An aspartate sits on a helix of the target, a DinB family protein from Flavobterium, with a phenylalanine on one side and a cluster of histidines on the other. Nearby strands and loops complete the site. The binder is an antibody Fv. All structures and binding effects described here are computed, and none is measured.

Target sequence: MHTLASQLIAEITAFERQFHEGHISGFEVKSGESIWSKKEILGHLIDSARYNLERFTEIQYAENPYTVRQYNQDKQVKANQYQQRESSELLLLWSALNRQIAFIMQCQTTETLALPLLLPDGTTSDLRFLMTDYIHHIQHHLIEIRK

Starting Fv: VH: QVQLQESGAELVRPGASVKLSCKASGYTYTDSTFNWVKQRPGQGLEWIGNIRLEYGRINYNQKFKDKATLTVDKSSNTAYIQLSSPTSEDSAVYYCTRNADGIQYWGQGTTLTVSA VL: DIQLTQSPALMSASPGEKVTMTCSASSSVAVIYWYQQKPRSSPKPWIYLTSNLASGVPARFSGSGSGTSYSLTISSMEAEDAATYYCQQNLVNGATFGGGTKLELK

Co-folded model of the target and the binder:
């Protein structure tokens, strides 16, 4: 909860610094139609932030258990045209969404973190798992961008 | 329809590492999970752990954390379980499963026999 | 870890009898899954999300419950229903199975 929010802020801050210092090579390089560029990977992280911000808020007032809706990652990235957006504007959007998520993480209690949910495949979990998994997802994709 | 094909029966000596496989075919979801389940002869079902296909995230039953290693090959849609330092207590049928839309699909099971 | 206790461990029923078996959880769970297993076969999905019948499961089966108390009911026992039934809670990071209820034809 508190630690998760701090981890997320640390991830945001570290990536913003790396991006501004020019440490991300080939950010806009697109090597094939079916292969995301690093810029499109950031776009996917924006999509993930949008969907998870909604999940983290809705679960707090939805009927138990909350059902997590799956979304089509490839179609979302394609429809949003991230490759054609200004890179600095994508970074700003990603950062703002995740700062709101971090604030919501800080607002959670032992009771709300235990709120039950159904994952898209029908397995069960709770809000604590969903928030933890969200950070893991960011970390995995940021590794891809940094390569 | 998800189909799971597990590797064939194994007979190993104590201490010889063994790796079992489970290939998924048919309609599969990219954000789904392989589970492994152990059943000793005449005994109940024990969940060993799972591995998520998308991120490779692993969850272990604490009982098996030092016994089992789960991996996945996304390109072949195949999950693996490696058992370290097998003993006779590891002799069992090992099932792989996948969840889709609330239903858990089961492989046919792989019989592992650890003999002296 | 959430322990699941199934009762009874062993039961028998004559054709036509109503059968009820229970699954108690050590703490509240959102849903329970049920599996049927016959000798030398893999478990088969039977009831999912507490009350939904898996494909091919006869309508005489039903599941119910909430919180810590769940049950599987057969409205009228048939010979083919003789099997071992397992309940499961399937938390993504700590799934557990009950010990099973063996149902025999009397």
């Amino acid at each position: 909860m508190h630690t998760l929010a701090s981890q997320l802020i640390a991830e945001i801050t570290a990536f913003e610094r790396q991006f501004h210092e020019g440490h991300i090579s080939g950010f806009e390089v697109k090597s094939g139609e079916s292969i995301w560029s690093k810029k499109e990977i950031l776009g996917h992280l924006i999509d993930s932030a949008r969907y998870n911000l909604e999940r983290f808020t809705e679960i707090q007032y939805a009927e138990n258990p909350y059902t997590v809706r799956q979304y089509n990652q490839d179609k979302q990235v394609k429809a949003n045209q991230y490759q054609q957006r200004e890179s600095s504007e994508l970074l700003l959007l990603w950062s703002a969404l995740n700062r709101q998520i971090a604030f919501i993480m800080q607002c959670q209690t032992t009771e709300t973190l235990a709120l039950p949910l159904l994952l898209p495949d029908g397995t069960t979990s709770d809000l604590r798992f969903l928030m933890t998994d969200y950070i893991h997802h960011i970390q995995h994709h940021l590794i891809e961008i940094r390569k | 329809q998800v189909q799971l094909q597990e590797s064939g029966a194994e007979l190993v000596r104590p201490g010889a590492s063994v790796k079992l496989s489970c290939k998924a075919s048919g309609y599969t979801y990219t954000d789904s999970t392989f589970n492994w389940v152990k059943q000793r002869p005449g005994q109940g079902l024990e969940w060993i752990g799972n591995i998520r296909l998308e991120y490779g995230r692993i969850n272990y039953n604490q009982k098996f954390k030092d016994k089992a290693t789960l991996t996945v090959d996304k390109s072949s849609n195949t999950a693996y379980i490696q058992l370290s330092s097998p003993t006779s207590e590891d002799s069992a049928v090992y099932y792989c499963t996948r969840n889709a839309d609330g239903i858990q699909y089961w492989g046919q099971g792989t019989t592992l026999t650890v003999s002296a | 870890d959430i322990q699941l206790t199934q009762s009874p461990a062993l039961m028998s029923a004559s054709p036509g009898e109503k059968v009820t078996m229970t699954c108690s959880a050590s703490s509240s769970v959102a849903v329970i899954y049920w599996y049927q297993q016959k000798p030398r076969s893999s478990p088969k999905p039977w009831i999912y999300l507490t009350s939904n019948l898996a494909s091919g499961v006869p309508a005489r089966f039903s599941g119910s419950g909430s919180g810590t108390s769940y049950s599987l009911t057969i409205s009228s026992m048939e010979a083919e229903d003789a099997a071992t039934y397992y309940c499961q809670q399937n938390l993504v990071n700590g799934a557990t199975f009950g010990g099973g209820t063996k149902l025999e034809l009397k």

Binder residues carry H: or L: for the heavy or light chain, target residues have no prefix, and numbering is sequential along each chain. At the start, the helical aspartate, Asp133, forms salt bridges with H:Arg52 and H:Arg57, while H:Tyr55 rests against His137 and His140. CDR-H3 meets the turn at Asp121, and CDR-L3 runs along the strand at Thr124.

## Design 1: charges in CDR-H3

What the H:Asn99→Arg/H:Ala100→Glu variant does to predicted binding, relative to the starting design, is reduce it sharply. H:Asn99 originally lies against Asp121 and Thr123, and H:Ala100 grazes Asp121. The variant cannot be placed reliably on the target, so its contacts are unknown. Long, charged side chains may crowd this turn, but neither swap can be blamed individually.

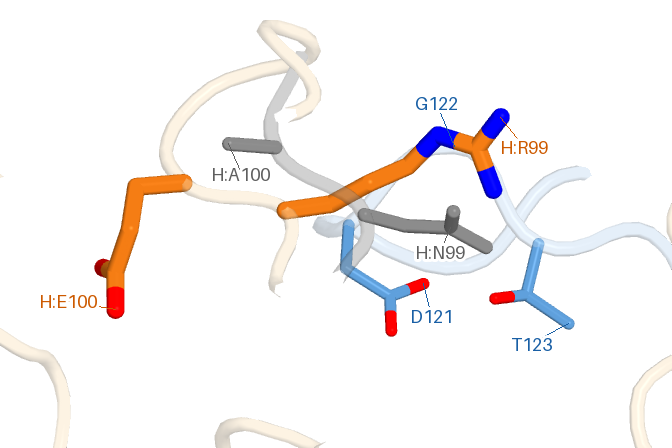
H:Asn99→Arg/H:Ala100→Glu near Asp121, Gly122 and Thr123, with old side chains gray, new ones orange and target residues blue. Throughout, dashed lines are the polar contacts of just the one model drawn; the discussion ignores those that don't recur across predictions.

## Design 2: an amide in CDR-L3

In the L:Val92→Asn variant, predicted recognition of the target is far poorer than in the starting design. The valine nestles against Leu119 and Phe129 while its backbone hydrogen-bonds to that of Thr124. With asparagine, no dependable binding arrangement emerges. Burying a polar amide against these hydrophobic residues is probably costly.

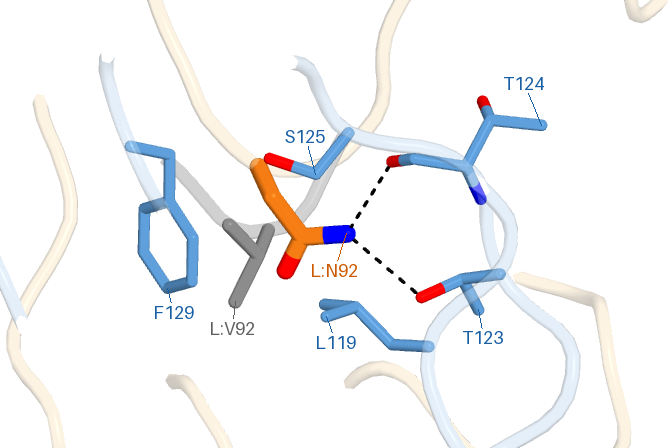
L:Val92→Asn with Leu119, Thr124 and Phe129.

## Design 3: swaps in three loops

Within the binder, the H:Asp31→Ser/L:Ala30→Leu/L:Asn90→Gln change increases computed affinity for the target, and all three swaps are carried forward. Where L:Ala30 reaches only Pro65, leucine also meets Pro116, Leu117 and Thr124. H:Ser31 keeps a glancing contact with Gln70 and now brushes Asp121. L:Gln90 preserves the backbone pairing with Thr124 but loses the asparagine's hydrogen bonds to the Gly122 and Thr124 backbone.

Elsewhere, H:Asn99 gains a hydrogen bond to the Asp121 backbone, while H:Gly102 and L:Leu91 lose their bonds to the target. Broader hydrophobic contact and less negative charge near Asp121 could both help, though their shares cannot be separated.

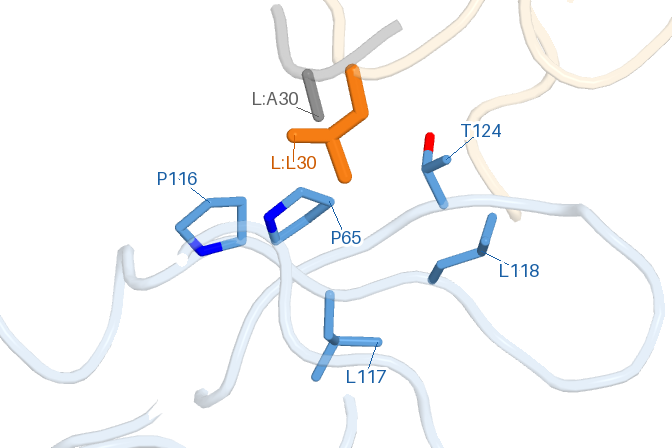
L:Ala30→Leu with Pro65, Pro116, Leu117 and Thr124.

## Design 4: serine in CDR-H3

What H:Asp101→Ser does to modelled binding, relative to the best design so far, is essentially nothing. Either side chain only skims Pro120, which suggests that the charge here matters little. The aspartate stays.

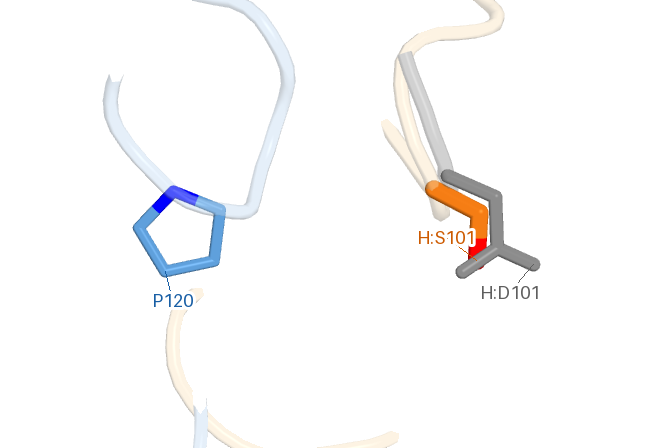
H:Asp101→Ser beside Pro120.

## Design 5: an acid in CDR-L3

In the L:Asn93→Asp variant, predicted recognition improves over the best design so far, and the swap is kept. Neither residue makes a lasting contact with the target, so the contacts do not explain the gain.

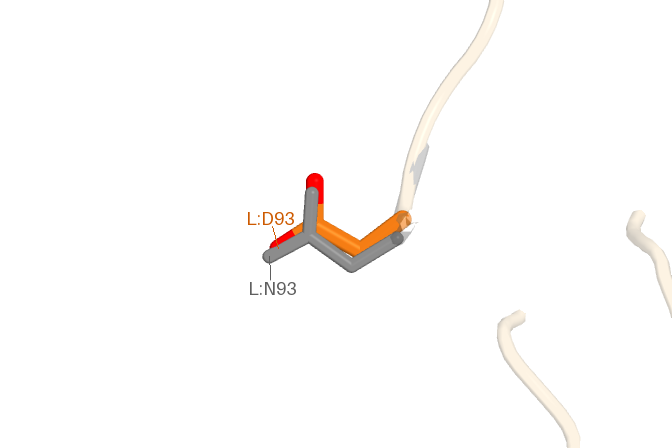
L:Asn93→Asp, with no target residue close enough to draw.

## Design 6: threonine in CDR-L1

The L:Tyr33→Thr change does not appreciably alter the binder's expected affinity. Tyrosine hydrogen-bonds to the Gly122 backbone, whereas the shorter threonine has no persistent partner. That bond appears dispensable, perhaps because water can replace it. The tyrosine is retained.

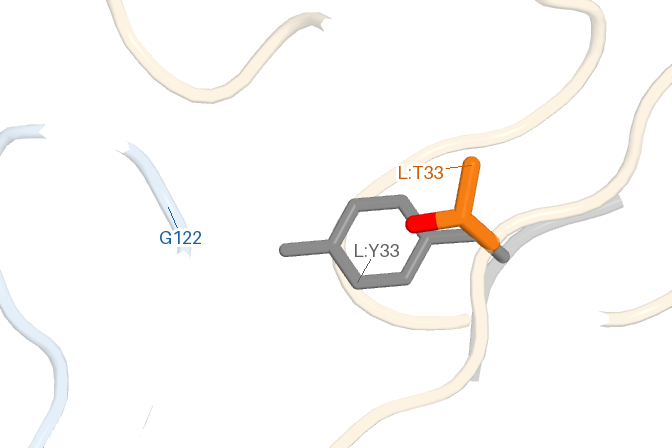
L:Tyr33→Thr beside Gly122.

## Design 7: leucine in CDR-H1

Relative to the best design so far, H:Tyr29→Leu does almost nothing to predicted binding. A faint contact with Gln70 gives way to a hydrogen bond from the leucine's backbone to the same residue. A new bond need not bring a net benefit, since its partners must first shed water. The swap is not adopted.

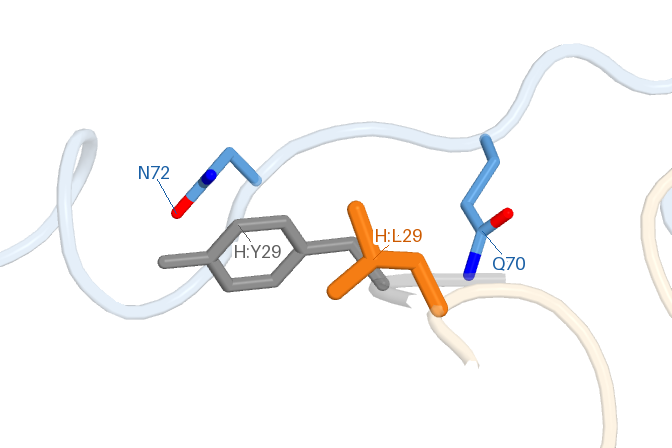
H:Tyr29→Leu with Gln70 and Asn72.

## Design 8: larger heavy-chain residues

In the H:Thr33→Tyr/H:Gly56→Ile variant, computed recognition is better than in the best design so far, and both swaps go forward. H:Thr33 hydrogen-bonds to Asp121; tyrosine trades this for a light touch on Phe129. H:Ile56, like the glycine, has no sustained target contact. Its neighbour H:Arg57, however, gives up a hydrogen bond to His136 and settles against Phe129, while L:Val92 loses contact with Ser125. Better coverage of Phe129 may explain the gain, but either swap could be responsible.

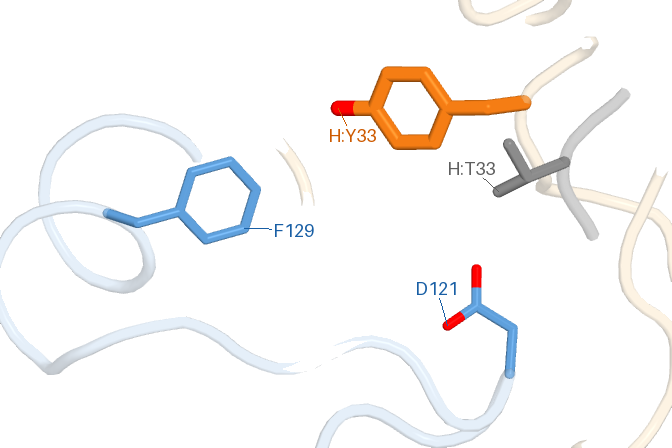
H:Thr33→Tyr with Asp121 and Phe129.

## Design 9: facing helix and strands

The H:Tyr55→Ala/L:Val31→Leu/L:Leu91→Thr change decreases predicted affinity and is set aside. H:Tyr55 hydrogen-bonds to Asp133 and lies across His136, His137 and His140, whereas alanine scarcely reaches His136. L:Leu31 fits more closely against Leu118 and Thr124 than valine does, and L:Thr91 sits more loosely on Thr124 than leucine does. Losing the tyrosine is a plausible cause, although this design alone cannot establish it.

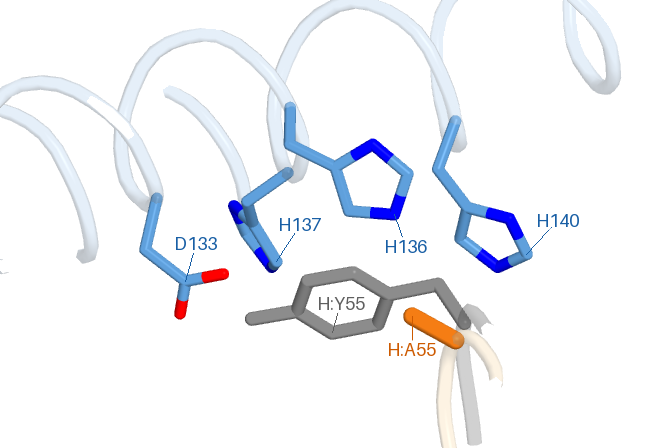
H:Tyr55→Ala with Asp133, His136, His137 and His140.

## Design 10: threonine in CDR-L3

What L:Leu91→Thr alone does to modelled binding, relative to the best design so far, is improve it, so the swap is kept. Threonine only brushes Thr123 and Thr124, but contacts change around it. The L:Gln90 backbone gains a hydrogen bond to Thr124, L:Val92 regains Ser125, and H:Tyr55 presses against Asp133, although L:Leu30 leaves Leu117.

A smaller, β-branched residue may let CDR-L3 seat better along the strand. The loss in design 9 therefore points to H:Tyr55→Ala, L:Val31→Leu or both.

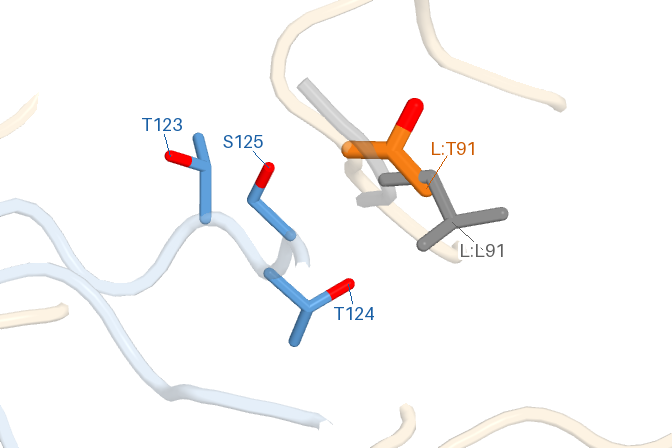
L:Leu91→Thr with Thr123, Thr124 and Ser125.

## Design 11: a ring in CDR-L1

In the L:Leu30→Phe variant, predicted recognition is about equal to that of the best design so far. The ring keeps Pro65 and Pro116 and exchanges Thr124 for Asn64. This proline surface seems to accept either hydrophobic side chain, and leucine stays.

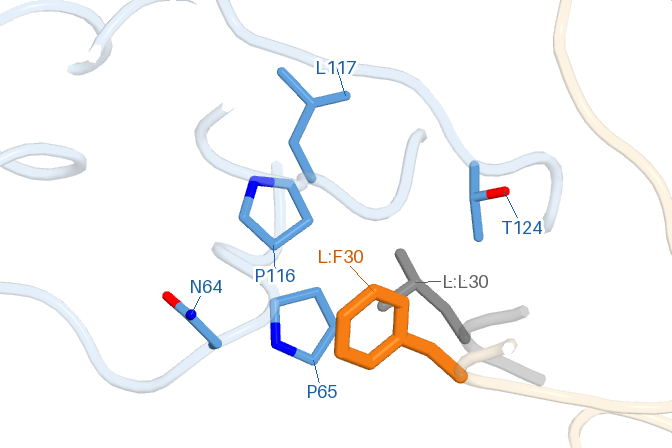
L:Leu30→Phe with Asn64, Pro65, Pro116 and Thr124.

## Design 12: swaps on both chains

The H:Tyr33→Thr/H:Tyr55→Phe/L:Thr91→Lys change greatly decreases computed affinity and is dropped. H:Thr33 recovers its bond to Asp121, and H:Arg57 returns from Phe129 to His136. Lacking a hydroxyl, H:Phe55 cannot hydrogen-bond to Asp133, and it also loses His136 and His140. L:Lys91 makes only slight contact with Thr124, and the bond that L:Gln90 gained in design 10 disappears. Any of the three swaps may contribute.

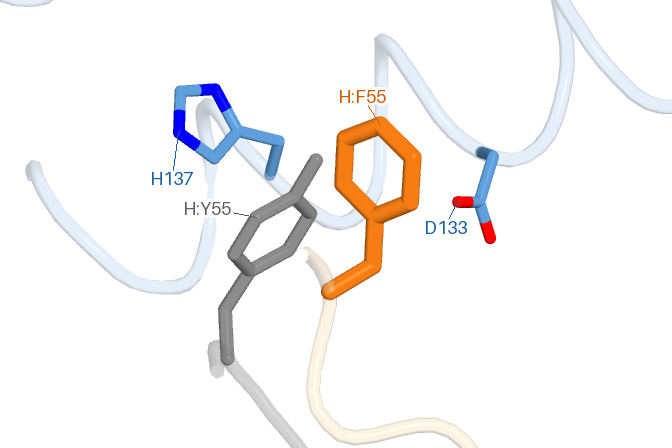
H:Tyr55→Phe with Asp133 and His137, the old binder laid onto the new pose.

## Design 13: threonine in CDR-H2

What H:Arg52→Thr does to predicted binding, relative to the best design so far, is weaken it severely. The salt bridge to Asp133 vanishes, threonine finds no stable contact, and H:Tyr55 slips off His136. This single swap suggests that arginine's reach and positive charge are central to the interface, and the arginine remains.

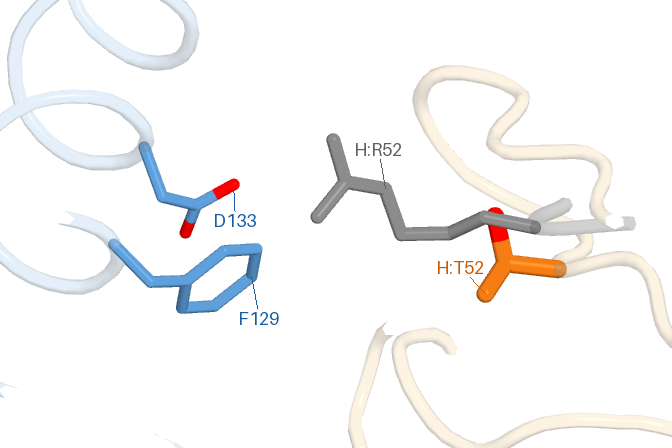
H:Arg52→Thr with Phe129 and Asp133.

## Design 14: aromatics in CDR-H2

In the H:Tyr55→Phe/H:Arg57→Tyr variant, modelled recognition is much poorer than in the best design so far. H:Phe55 keeps His137 and His140 but loses Asp133 and His136. H:Tyr57 hydrogen-bonds to both of those and lies against Phe129, while H:Ser32 and H:Gly102 gain contacts with Asp121. These additions apparently cannot make up for the missing H:Tyr55 hydroxyl, the lost positive charge near Asp133, or both. Neither swap is kept.

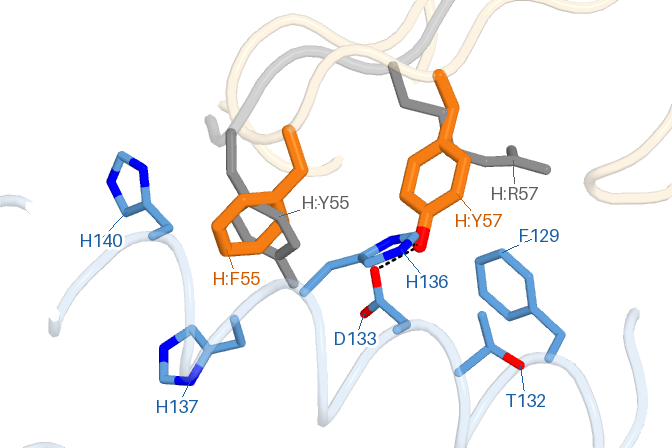
H:Tyr55→Phe/H:Arg57→Tyr with Phe129, Asp133, His136, His137 and His140.

## What the target wants

Design 10 is the best overall and is predicted to bind far better than the start. It carries H:Asp31→Ser/H:Thr33→Tyr/H:Gly56→Ile and L:Ala30→Leu/L:Asn90→Gln/L:Leu91→Thr/L:Asn93→Asp.

Final Fv: VH: QVQLQESGAELVRPGASVKLSCKASGYTYTSSYFNWVKQRPGQGLEWIGNIRLEYIRINYNQKFKDKATLTVDKSSNTAYIQLSSPTSEDSAVYYCTRNADGIQYWGQGTTLTVSA VL: DIQLTQSPALMSASPGEKVTMTCSASSSVLVIYWYQQKPRSSPKPWIYLTSNLASGVPARFSGSGSGTSYSLTISSMEAEDAATYYCQQQTVDGATFGGGTKLELK

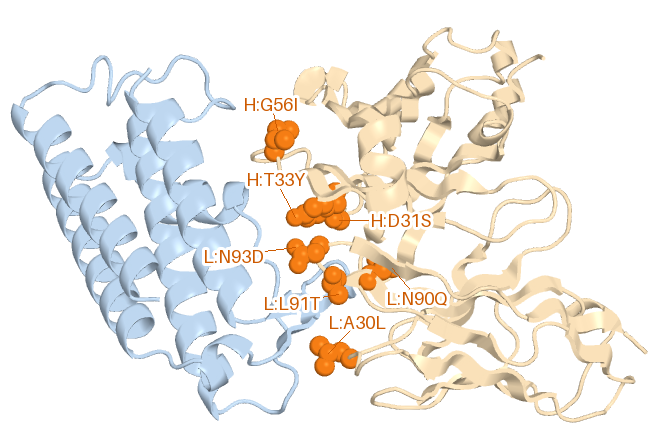
The final complex, with the target pale blue, the binder pale orange and side chains that differ from the start as orange spheres.

At the helix, the predictions favor a long cation, H:Arg52, paired with Asp133. They also favor H:Tyr55, whose hydroxyl reaches the same aspartate while its ring covers the histidines, and H:Arg57 against Phe129, although these two are only ever replaced alongside other swaps.

Along the strands, they favor backbone pairing between CDR-L3 and Thr124, with compact L:Thr91 and hydrophobic L:Val92. Leucine or phenylalanine suits L:30, facing the prolines, and L:Asp93 helps for reasons the contacts do not reveal. H:29, H:101 and L:33 tolerate the swaps tried.

The predictions argue against shortening and neutralizing H:Arg52, putting a polar amide at L:92, and placing arginine and glutamate together at H:99 and H:100 beside the Asp121 turn. Less certainly, they also argue against stripping H:Tyr55 of its hydroxyl or ring.